# Antibody Fv changes against a bacterial DUF2188 domain-containing protein

Target, a bacterial DUF2188 domain-containing protein: MAQATKERVVYHVVPNSSGEKWVVSQERAEFRREFETKDEAVQFAKERARKEELGQVKVHKKDGNMEYESTYGDDPRRSPS

Starting Fv, numbered sequentially along each chain: VH: EVQLVQSGAEVKKPGASVKVSCKASGYALNGPYAYWVRQAPGQGLEWIGEIIIITLQANFNEKFKSRATLTVDTSTSTAYLELSSLRSEDTAVYYCARIYDVAYWGQGTLVTVSS VL: DIQMTQSPSSLSASVGDRVTITCKASQNIDGYLAWFQQKPGKAPKGLIRSATSLESGVPSRFSGSGSGTDFTLTISSLQPEDFATYYCQQTWSSPYTFGQGTKVEIK

Modelled complex:
Amino acid sequence: MAQATKERVVYHVVPNSSGEKWVVSQERAEFRREFETKDEAVQFAKERARKEELGQVKVHKKDGNMEYESTYGDDPRRSPS
Amino acid sequence: EVQLVQSGAEVKKPGASVKVSCKASGYALNGPYAYWVRQAPGQGLEWIGEIIIITLQANFNEKFKSRATLTVDTSTSTAYLELSSLRSEDTAVYYCARIYDVAYWGQGTLVTVSS
Amino acid sequence: DIQMTQSPSSLSASVGDRVTITCKASQNIDGYLAWFQQKPGKAPKGLIRSATSLESGVPSRFSGSGSGTDFTLTISSLQPEDFATYYCQQTWSSPYTFGQGTKVEIK
């Protein structure tokens, strides 16, 4: 059963520093990948997050503010069985 | 109103390290990056690197990668560039910036490296 | 690294003149090019992004064109506040290199 203390793996989709491309960056990890379009970055981040036991994607606007998020996997508060 | 205020000028000897700060006020910290550029006297602009504020991942020009460190203190809204093993050719004005919809730049920090 | 070469290195012009500055990339960068303005003792200011898109608050007398390797910044009618040094920057791939600059001086 999944442990209640497992951390959620979070991917952020953010603009790159010029605002012309998009980056997928993993929280508290070194993973980083650059994409020409937001849609490509979002699709990639969701594919990686879906493979995680507790995955999440946070998508940001060009100004850096969060736009929306997608959460995957079981809630860790569920009882083991 | 967005402001990026950088630390004051520094004079260093070869082999030393320098740490330049860039404090944001207003809406600047909502952007995802701190971006660093330098300009040697009478010369053009040189891209040093960037850090993603919310994940703290940095990406560097390979020229600086072994000597540069980028960090962010979110509690004080301050980004930092640290450059070690300084040489005379590192003498430059160092700028921090946020470049997305509108480019916001700090006022620059002169770092002079001389023996 | 992608080299960016600007032409000319400097020019003299009068208020009201049409000014054209070119920027050439050492390889195809599609439309990933930005233009900046810098006045003496000041930080750079963004003018154009993605080769042709004016940044917010930039006067319409500034325009950018080009794609691939050859890009142009045009100032349709030079104003007193436009005397500055102009830089292009490729934003295609890291390191995001700048051109050497073009100084626009009053004639």
């Amino acid at each position: 059963m999944a442990q209640a203390t497992k951390e959620r793996v979070v991917y952020h989709v953010v603009p790159n520093s010029s605002g012309e491309k998009w980056v997928v960056s993993q929280e508290r990890a070194e993973f980083r990948r650059e994409f020409e379009t937001k849609d490509e970055a979002v699709q990639f981040a969701k594919e990686r997050a879906r493979k995680e036991e507790l995955g999440q994607v946070k998508v940001h606007k060009k100004d850096g503010n969060m736009e929306y998020e997608s959460t995957y996997g079981d809630d860790p508060r569920r009882s083991p069985s | 109103e967005v402001q990026l205020v950088q630390s004051g000028a520094e004079v260093k000897k070869p082999g030393a390290s320098v740490k330049v700060s860039c404090k944001a006020s207003g809406y600047a910290l909502n952007g995802p990056y701190a971006y660093w550029v330098r300009q040697a006297p009478g010369q053009g602009l040189e891209w040093i690197g960037e850090i993603i504020i919310i994940t703290l991942q940095a990406n560097f020009n390979e020229k600086f990668k072994s000597r540069a460190t980028l960090t962010v203190d979110t509690s004080t809204s301050t980004a930092y560039l640290e450059l070690s093993s300084l040489r005379s050719e590192d003498t430059a004005v160092y700028y921090c910036a946020r470049i997305y919809d509108v480019a916001y730049w700090g006022q620059g920090t002169l770092v002079t490296v001389s023996s | 690294d992608i080299q960016m070469t600007q032409s000319p290195s400097s020019l003299s012009a009068s208020v009201g003149d049409r000014v054209t500055i070119t920027c050439k990339a050492s390889q195809n960068i599609d439309g990933y090019l930005a233009w900046f303005q810098q006045k003496p003792g000041k930080a750079p200011k963004g003018l154009i992004r993605s080769a042709t898109s004016l940044e917010s608050g930039v006067p319409s007398r500034f325009s950018g064109s080009g794609s691939g390797t050859d890009f142009t910044l045009t100032i349709s009618s030079l104003q007193p506040e436009d005397f500055a040094t102009y830089y292009c920057q490729q934003t295609w791939s890291s390191p995001y290199t700048f051109g050497q600059g073009t100084k626009v001086e009053i004639k």

Every structure and every effect on binding described here was computed, not measured.

## The heavy-chain loops and their light-chain neighbors

Step 1 changed heavy-chain I to L at position 99 and light-chain Y to N at position 32. What this produced was weaker predicted binding, so the starting design remained the parent. Light-chain Y32 had rested against target E20 and K21 and hydrogen-bonded to E36, while heavy-chain I99 only grazed target N16 to G19. The variant could not be placed reliably, but asparagine may have been too short to replace the tyrosine.

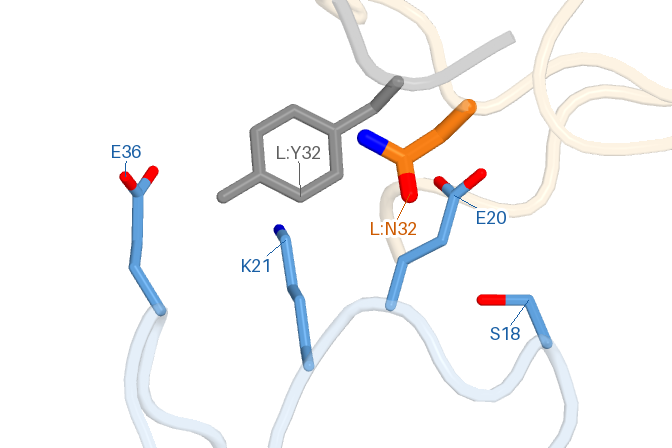
Light-chain Y to N at position 32 near target E20, K21 and E36, with the old side chain gray, the new one orange and target residues blue. Dashes in these pictures mark polar contacts in a single prediction; only those that persist from model to model count as bonds in the text.

Step 2 changed heavy-chain Y to W at position 33 and light-chain Y to K at position 96. Should both be made, the prediction ran, recognition would deteriorate, and neither was kept. Heavy-chain Y33 had covered target V14 to S17 and hydrogen-bonded to the P15 backbone; light-chain Y96 had hydrogen-bonded to target E34. No dependable structure emerged, though losing either tyrosine hydroxyl could have mattered.

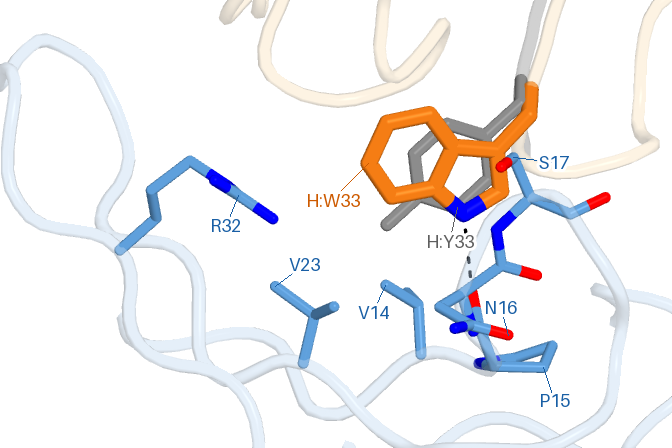
Heavy-chain Y to W at position 33, beside target V14 to S17.

Step 3 changed heavy-chain E to S at position 50 and Q to D at position 57. With these introduced, predicted affinity fell sharply, and the parent stood. Heavy-chain E50 had formed a hydrogen bond to target S17 and a salt bridge with R32, while heavy-chain Q57 hydrogen-bonded to target S25 and the A29 and F31 backbone. The new arrangement was uncertain, but serine could not have supplied that salt bridge.

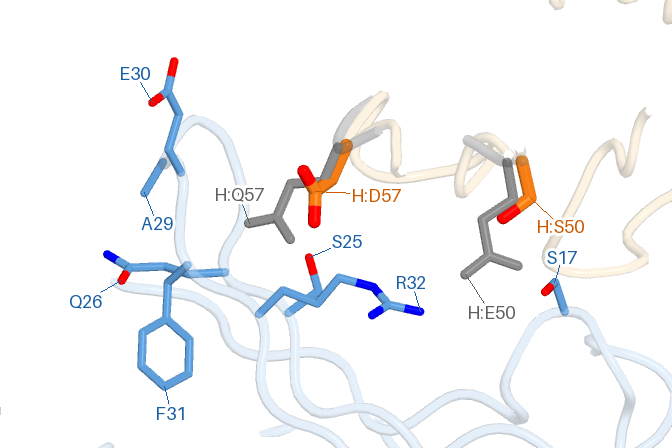
Heavy-chain E to S at position 50 and Q to D at position 57, with target S17, S25 and R32.

Step 4 changed heavy-chain I to L at position 54 and light-chain R to Q at position 49. The computed verdict against the target: strongly unfavorable, with neither retained. Heavy-chain I54 had nestled against target H12 and H60, and light-chain R49, a framework residue, against target E20. Without a trustworthy model, altered branching beside the histidines and lost positive charge beside the glutamate both remained possible causes.

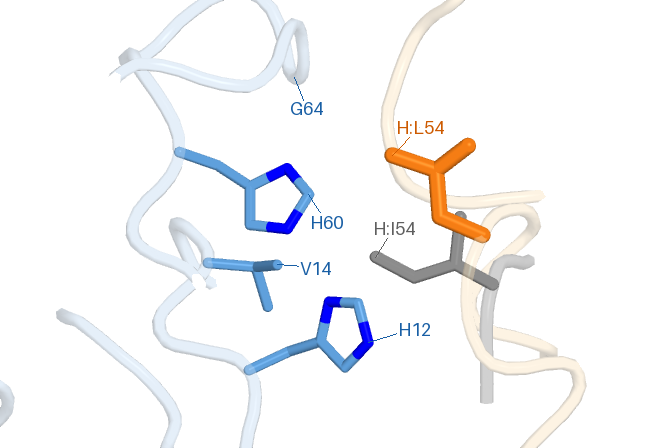
Heavy-chain I to L at position 54, near target H12, V14 and H60.

## Around target K21, E36 and D63

Step 5 changed heavy-chain I to V at position 54 and light-chain W to D at position 92. The takeaway: predicted binding improved, and this became the parent. Heavy-chain V54 kept the contacts with target H12 and H60. Light-chain D92 preserved the backbone hydrogen bond to target K21 and added a salt bridge to it, although it put negative charge near target E36, where tryptophan had packed. The salt bridge plausibly outweighed that repulsion, but neither change was tested alone.

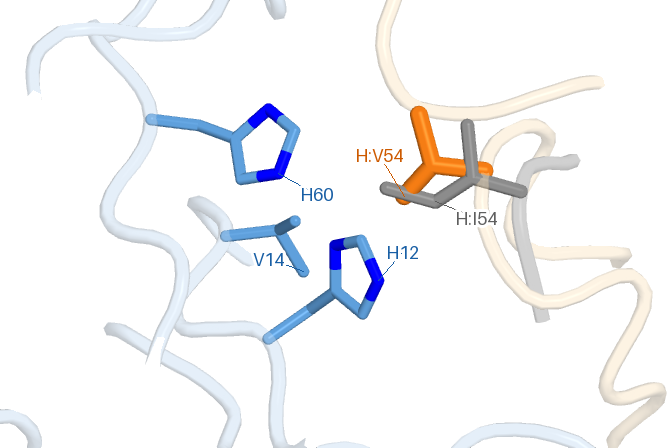
Heavy-chain I to V at position 54, near target H12, V14 and H60.

Step 6 changed heavy-chain Y to W at position 100 and light-chain Y to I at position 32. What came of them was weaker modelled binding, and both were dropped. Heavy-chain W100 met target D63 more fully than tyrosine had. Light-chain I32 still touched target E20 and K21 but lost E36, hydrogen bond included, and light-chain T91 lost its hydrogen bond to target E20. Together with step 1, this suggested that the charged patch preferred tyrosine.

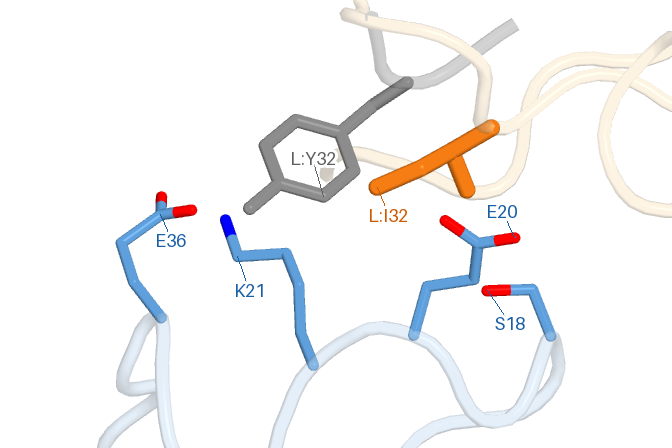
Light-chain Y to I at position 32, with target E20, K21 and E36.

Step 7 changed light-chain D to A at position 30. Recognition was expected to continue essentially unaltered should this be made, so the parent stayed. The aspartate had sat near the like-charged target E36, whereas alanine made no lasting contact. Any repulsion there was apparently mild.

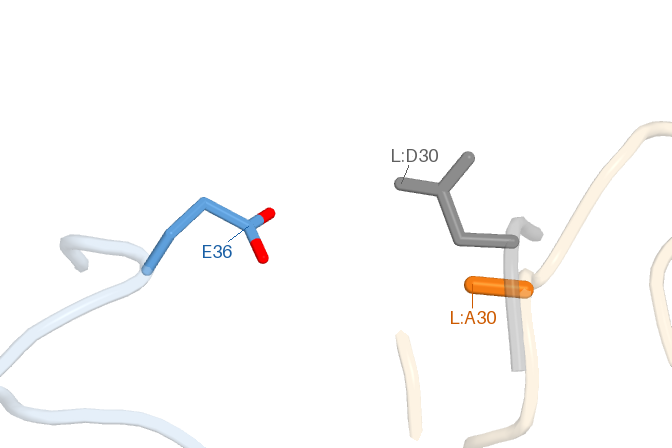
Light-chain D to A at position 30, near target E36.

Step 8 changed heavy-chain N to K at position 30. With lysine introduced, computed affinity held about steady, and the change was not kept. Both side chains merely skimmed target D63, G64 and N65, and the added positive charge found no salt bridge with the aspartate.

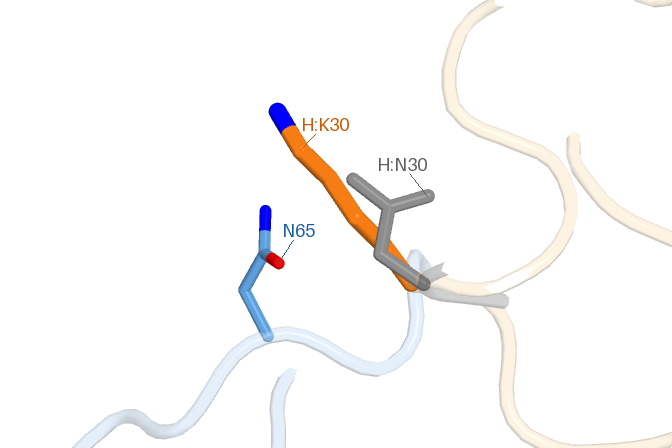
Heavy-chain N to K at position 30, near target N65.

## Around the target loop from S17 to E20

Step 9 changed heavy-chain E to L at position 50 and T to H at position 55. The predicted effect on binding: strongly unfavorable, leaving the parent in place. Leucine could not reproduce the glutamate's polar bonds to target S17 and R32. Heavy-chain T55 had fitted against target H12, S25 and E27, hydrogen-bonding to S25, in a space possibly too tight for histidine. The variant's placement was unresolved, but as in step 3, a large setback accompanied the removal of heavy-chain E50.

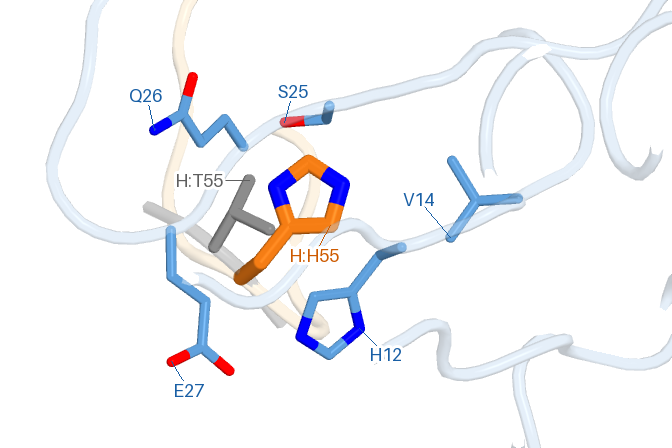
Heavy-chain T to H at position 55, laid onto the parent's pose, with target H12, S25 and E27.

Step 10 changed heavy-chain I to S at position 99. The upshot was improved predicted binding, and the variant became the parent. Isoleucine had pressed against target S17 and S18; serine only brushed S17, while neighboring heavy-chain Y100 gained contact with target K62. A small polar side chain probably suited this serine-bearing loop better than a bulky hydrophobic one, and may have let CDR-H3 settle differently.

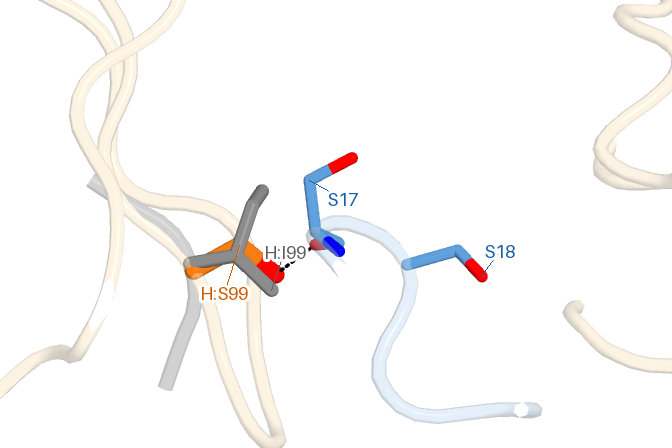
Heavy-chain I to S at position 99, beside target S17 and S18.

Step 11 changed light-chain R to H at position 49. What histidine produced was weaker computed binding, so arginine stayed. In this parent, arginine had only light contact with target S18 and E20, and histidine just reached E20. Such faint contacts explained little, though longer-range attraction between arginine and the glutamate may have contributed.

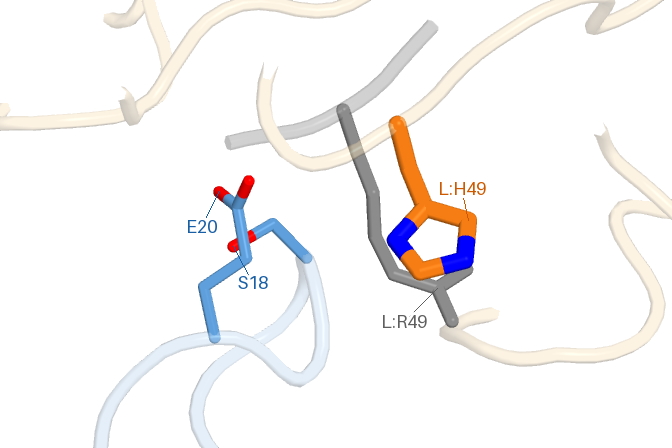
Light-chain R to H at position 49, near target S18 and E20.

Step 12 changed heavy-chain Y to G at position 100 and light-chain T to Q at position 91. Should both be made, recognition was predicted to deteriorate, and they were set aside. Glycine gave up the tyrosine's packing against target K62 and D63. Light-chain Q91 still met target S18 but lacked the threonine's hydrogen bond to E20. The backbone hydrogen bond between light-chain S50 and target E20 also went, as did the bond between light-chain Y96 and target E34, suggesting a wider disturbance.

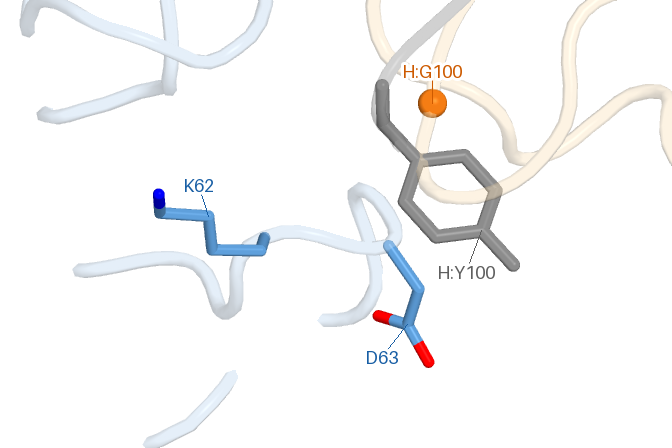
Heavy-chain Y to G at position 100, with target K62 and D63.

## CDR-H2, CDR-H1 and CDR-L1

Step 13 changed heavy-chain N to Y at position 59. With tyrosine in place, modelled affinity fell, and the parent was retained. Either residue lay against target R32, but heavy-chain V54 now lost target H12, and heavy-chain T55 lost both its contact with target E27 and its hydrogen bond to S25. The larger ring seemed to have nudged CDR-H2 out of position.

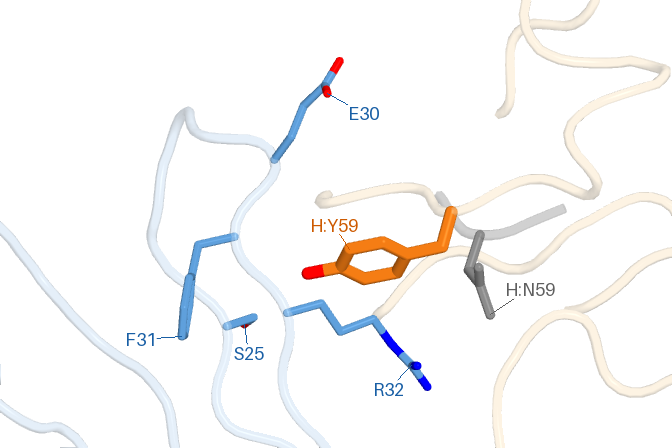
Heavy-chain N to Y at position 59, near target S25 and E30 to R32.

Step 14 changed heavy-chain Y to H at position 35 and T to V at position 55. The computed verdict: unfavorable, and neither went forward. Heavy-chain position 35 had no persistent target contact before or after. Heavy-chain V55 kept target H12 and E27 but lost S25, while heavy-chain V54 slipped off target H12. Valine resembles threonine in shape but lacks its hydroxyl, which pointed to the missing hydrogen bond without isolating it.

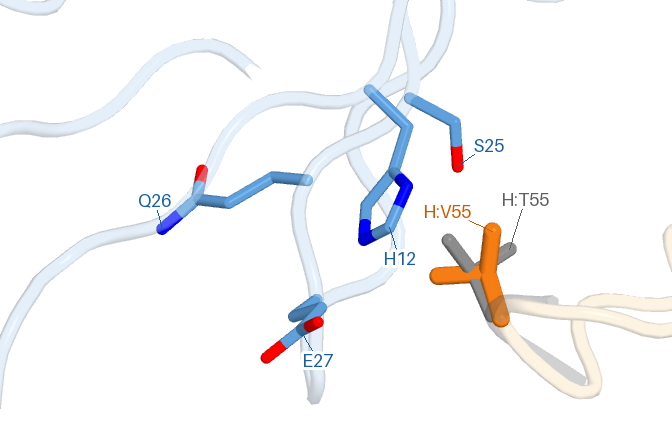
Heavy-chain T to V at position 55, with target H12 and S25 to E27.

Step 15 changed heavy-chain P to L at position 32 and I to L at position 52. The takeaway: predicted binding held roughly steady, and the parent stood. Heavy-chain L32 touched target P15 and G64 as proline had. Heavy-chain L52 exchanged glancing contacts with target V14, V23, S25 and R32 for firmer packing against V14, apparently an even trade.

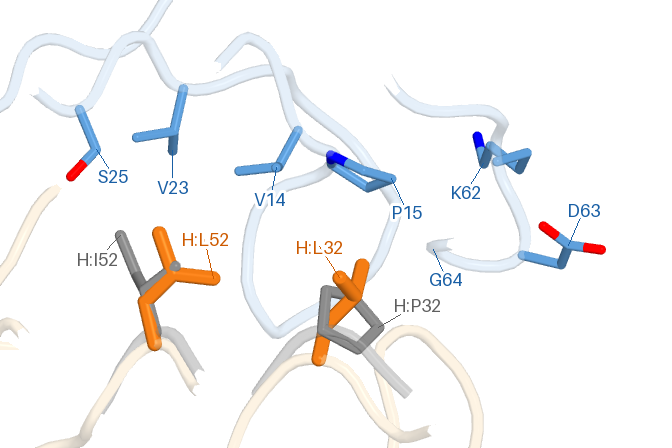
Heavy-chain P to L at position 32 and I to L at position 52, near target V14, P15 and G64.

Step 16 changed light-chain L to Y at position 33. What resulted was essentially unaltered computed binding, so leucine remained. Leucine had scarcely reached target E20, and tyrosine made no stable target contact. Light-chain S50 gained packing against target E20, without evident benefit.

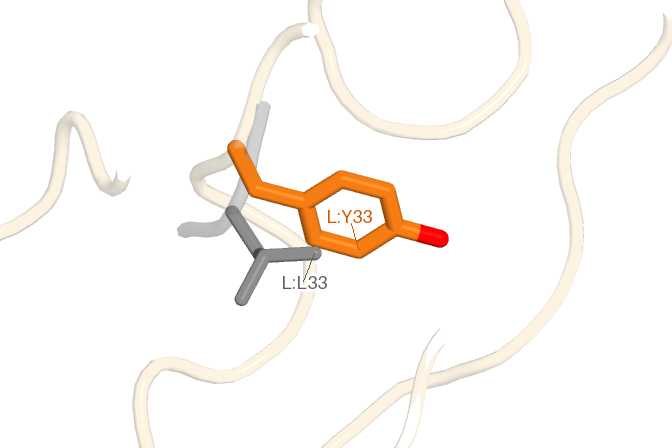
Light-chain L to Y at position 33, with no target residue close enough to be drawn.

Step 17 changed heavy-chain G to L at position 31 and L to G at position 56. Were both made, recognition was expected to worsen, and they were discarded. Neither position had much direct contact, yet heavy-chain P32, V54 and T55 lost their packing against target P15, H12 and E27, respectively. Glycine permits unusual backbone angles, so removing or adding one may have reshaped these loops.

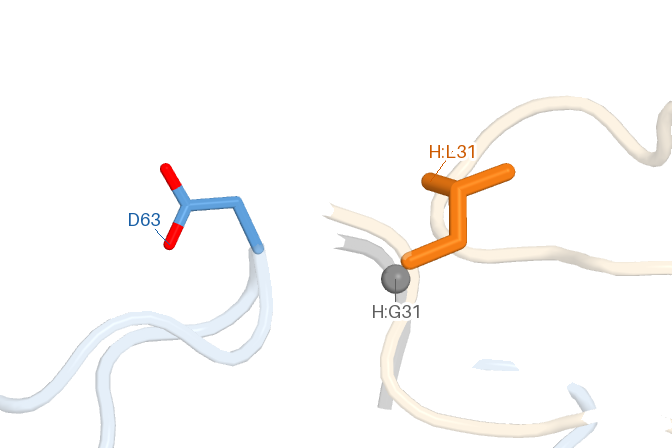
Heavy-chain G to L at position 31, near target D63.

Step 18 changed heavy-chain P to L at position 32 and Q to V at position 57. With these introduced, predicted affinity rose, and both were carried forward. Heavy-chain L32 reached target V14 as well as P15 and G64. Heavy-chain V57 surrendered the glutamine's hydrogen bonds to target S25 and the A29 to F31 backbone, and heavy-chain Y100 lost target K62 and D63. The contacts did not readily explain the gain. Added hydrophobic packing may have helped, but the same leucine had brought no net benefit with a different partner in step 15.

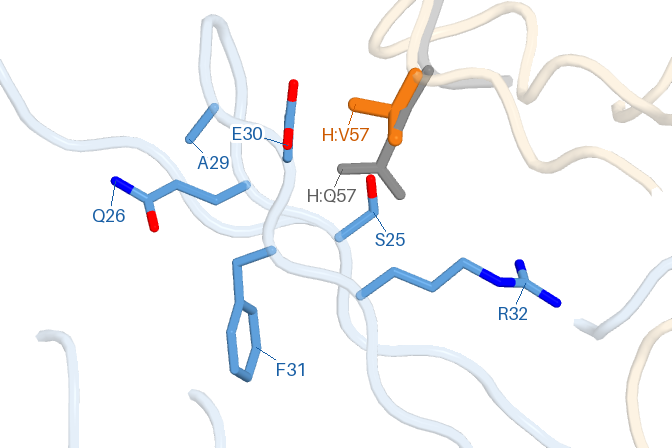
Heavy-chain Q to V at position 57, with target S25, Q26 and A29 to R32.

## The whole interface

The best design came from step 18. It carried heavy-chain L32, V54, V57 and S99 and light-chain D92, and was predicted to bind far better than the start, with moderate confidence in the modelled interface.

Final Fv: VH: EVQLVQSGAEVKKPGASVKVSCKASGYALNGLYAYWVRQAPGQGLEWIGEIIIVTLVANFNEKFKSRATLTVDTSTSTAYLELSSLRSEDTAVYYCARSYDVAYWGQGTLVTVSS VL: DIQMTQSPSSLSASVGDRVTITCKASQNIDGYLAWFQQKPGKAPKGLIRSATSLESGVPSRFSGSGSGTDFTLTISSLQPEDFATYYCQQTDSSPYTFGQGTKVEIK

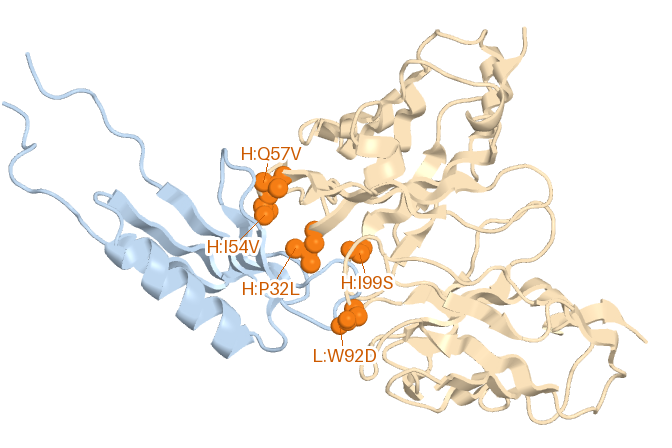
The final complex, with the target pale blue, the binder pale orange and side chains that differ from the start as orange spheres.

On the heavy chain, the predictions favored an acidic E50 reaching target S17 and R32, a tyrosine at position 33 along target P15 to S17, and a small hydroxyl-bearing T55 at target S25. Aliphatic side chains suited heavy-chain position 32, against target V14, P15 and G64, and position 54, against target H12 and H60. Small, polar serine was preferred at heavy-chain position 99, and position 57 could do without its hydrogen bonds.

On the light chain, they favored polar and charged partners for target E20, K21 and E34: Y32, R49, S50 and T91 around E20, an acidic D92 at K21, and Y96 at E34. Most of these preferences, on both chains, were inferred from paired changes or modelled contacts.

The predictions argued against removing heavy-chain E50 or light-chain R49 and Y32, placing a bulky ring at heavy-chain position 55 or 59, and shifting glycines in CDR-H1 and CDR-H2. Charge changes at the periphery offered little, and designs that disturbed the hydrogen bonds to target E20, or the fit of heavy-chain V54 and T55, were predicted to bind more weakly.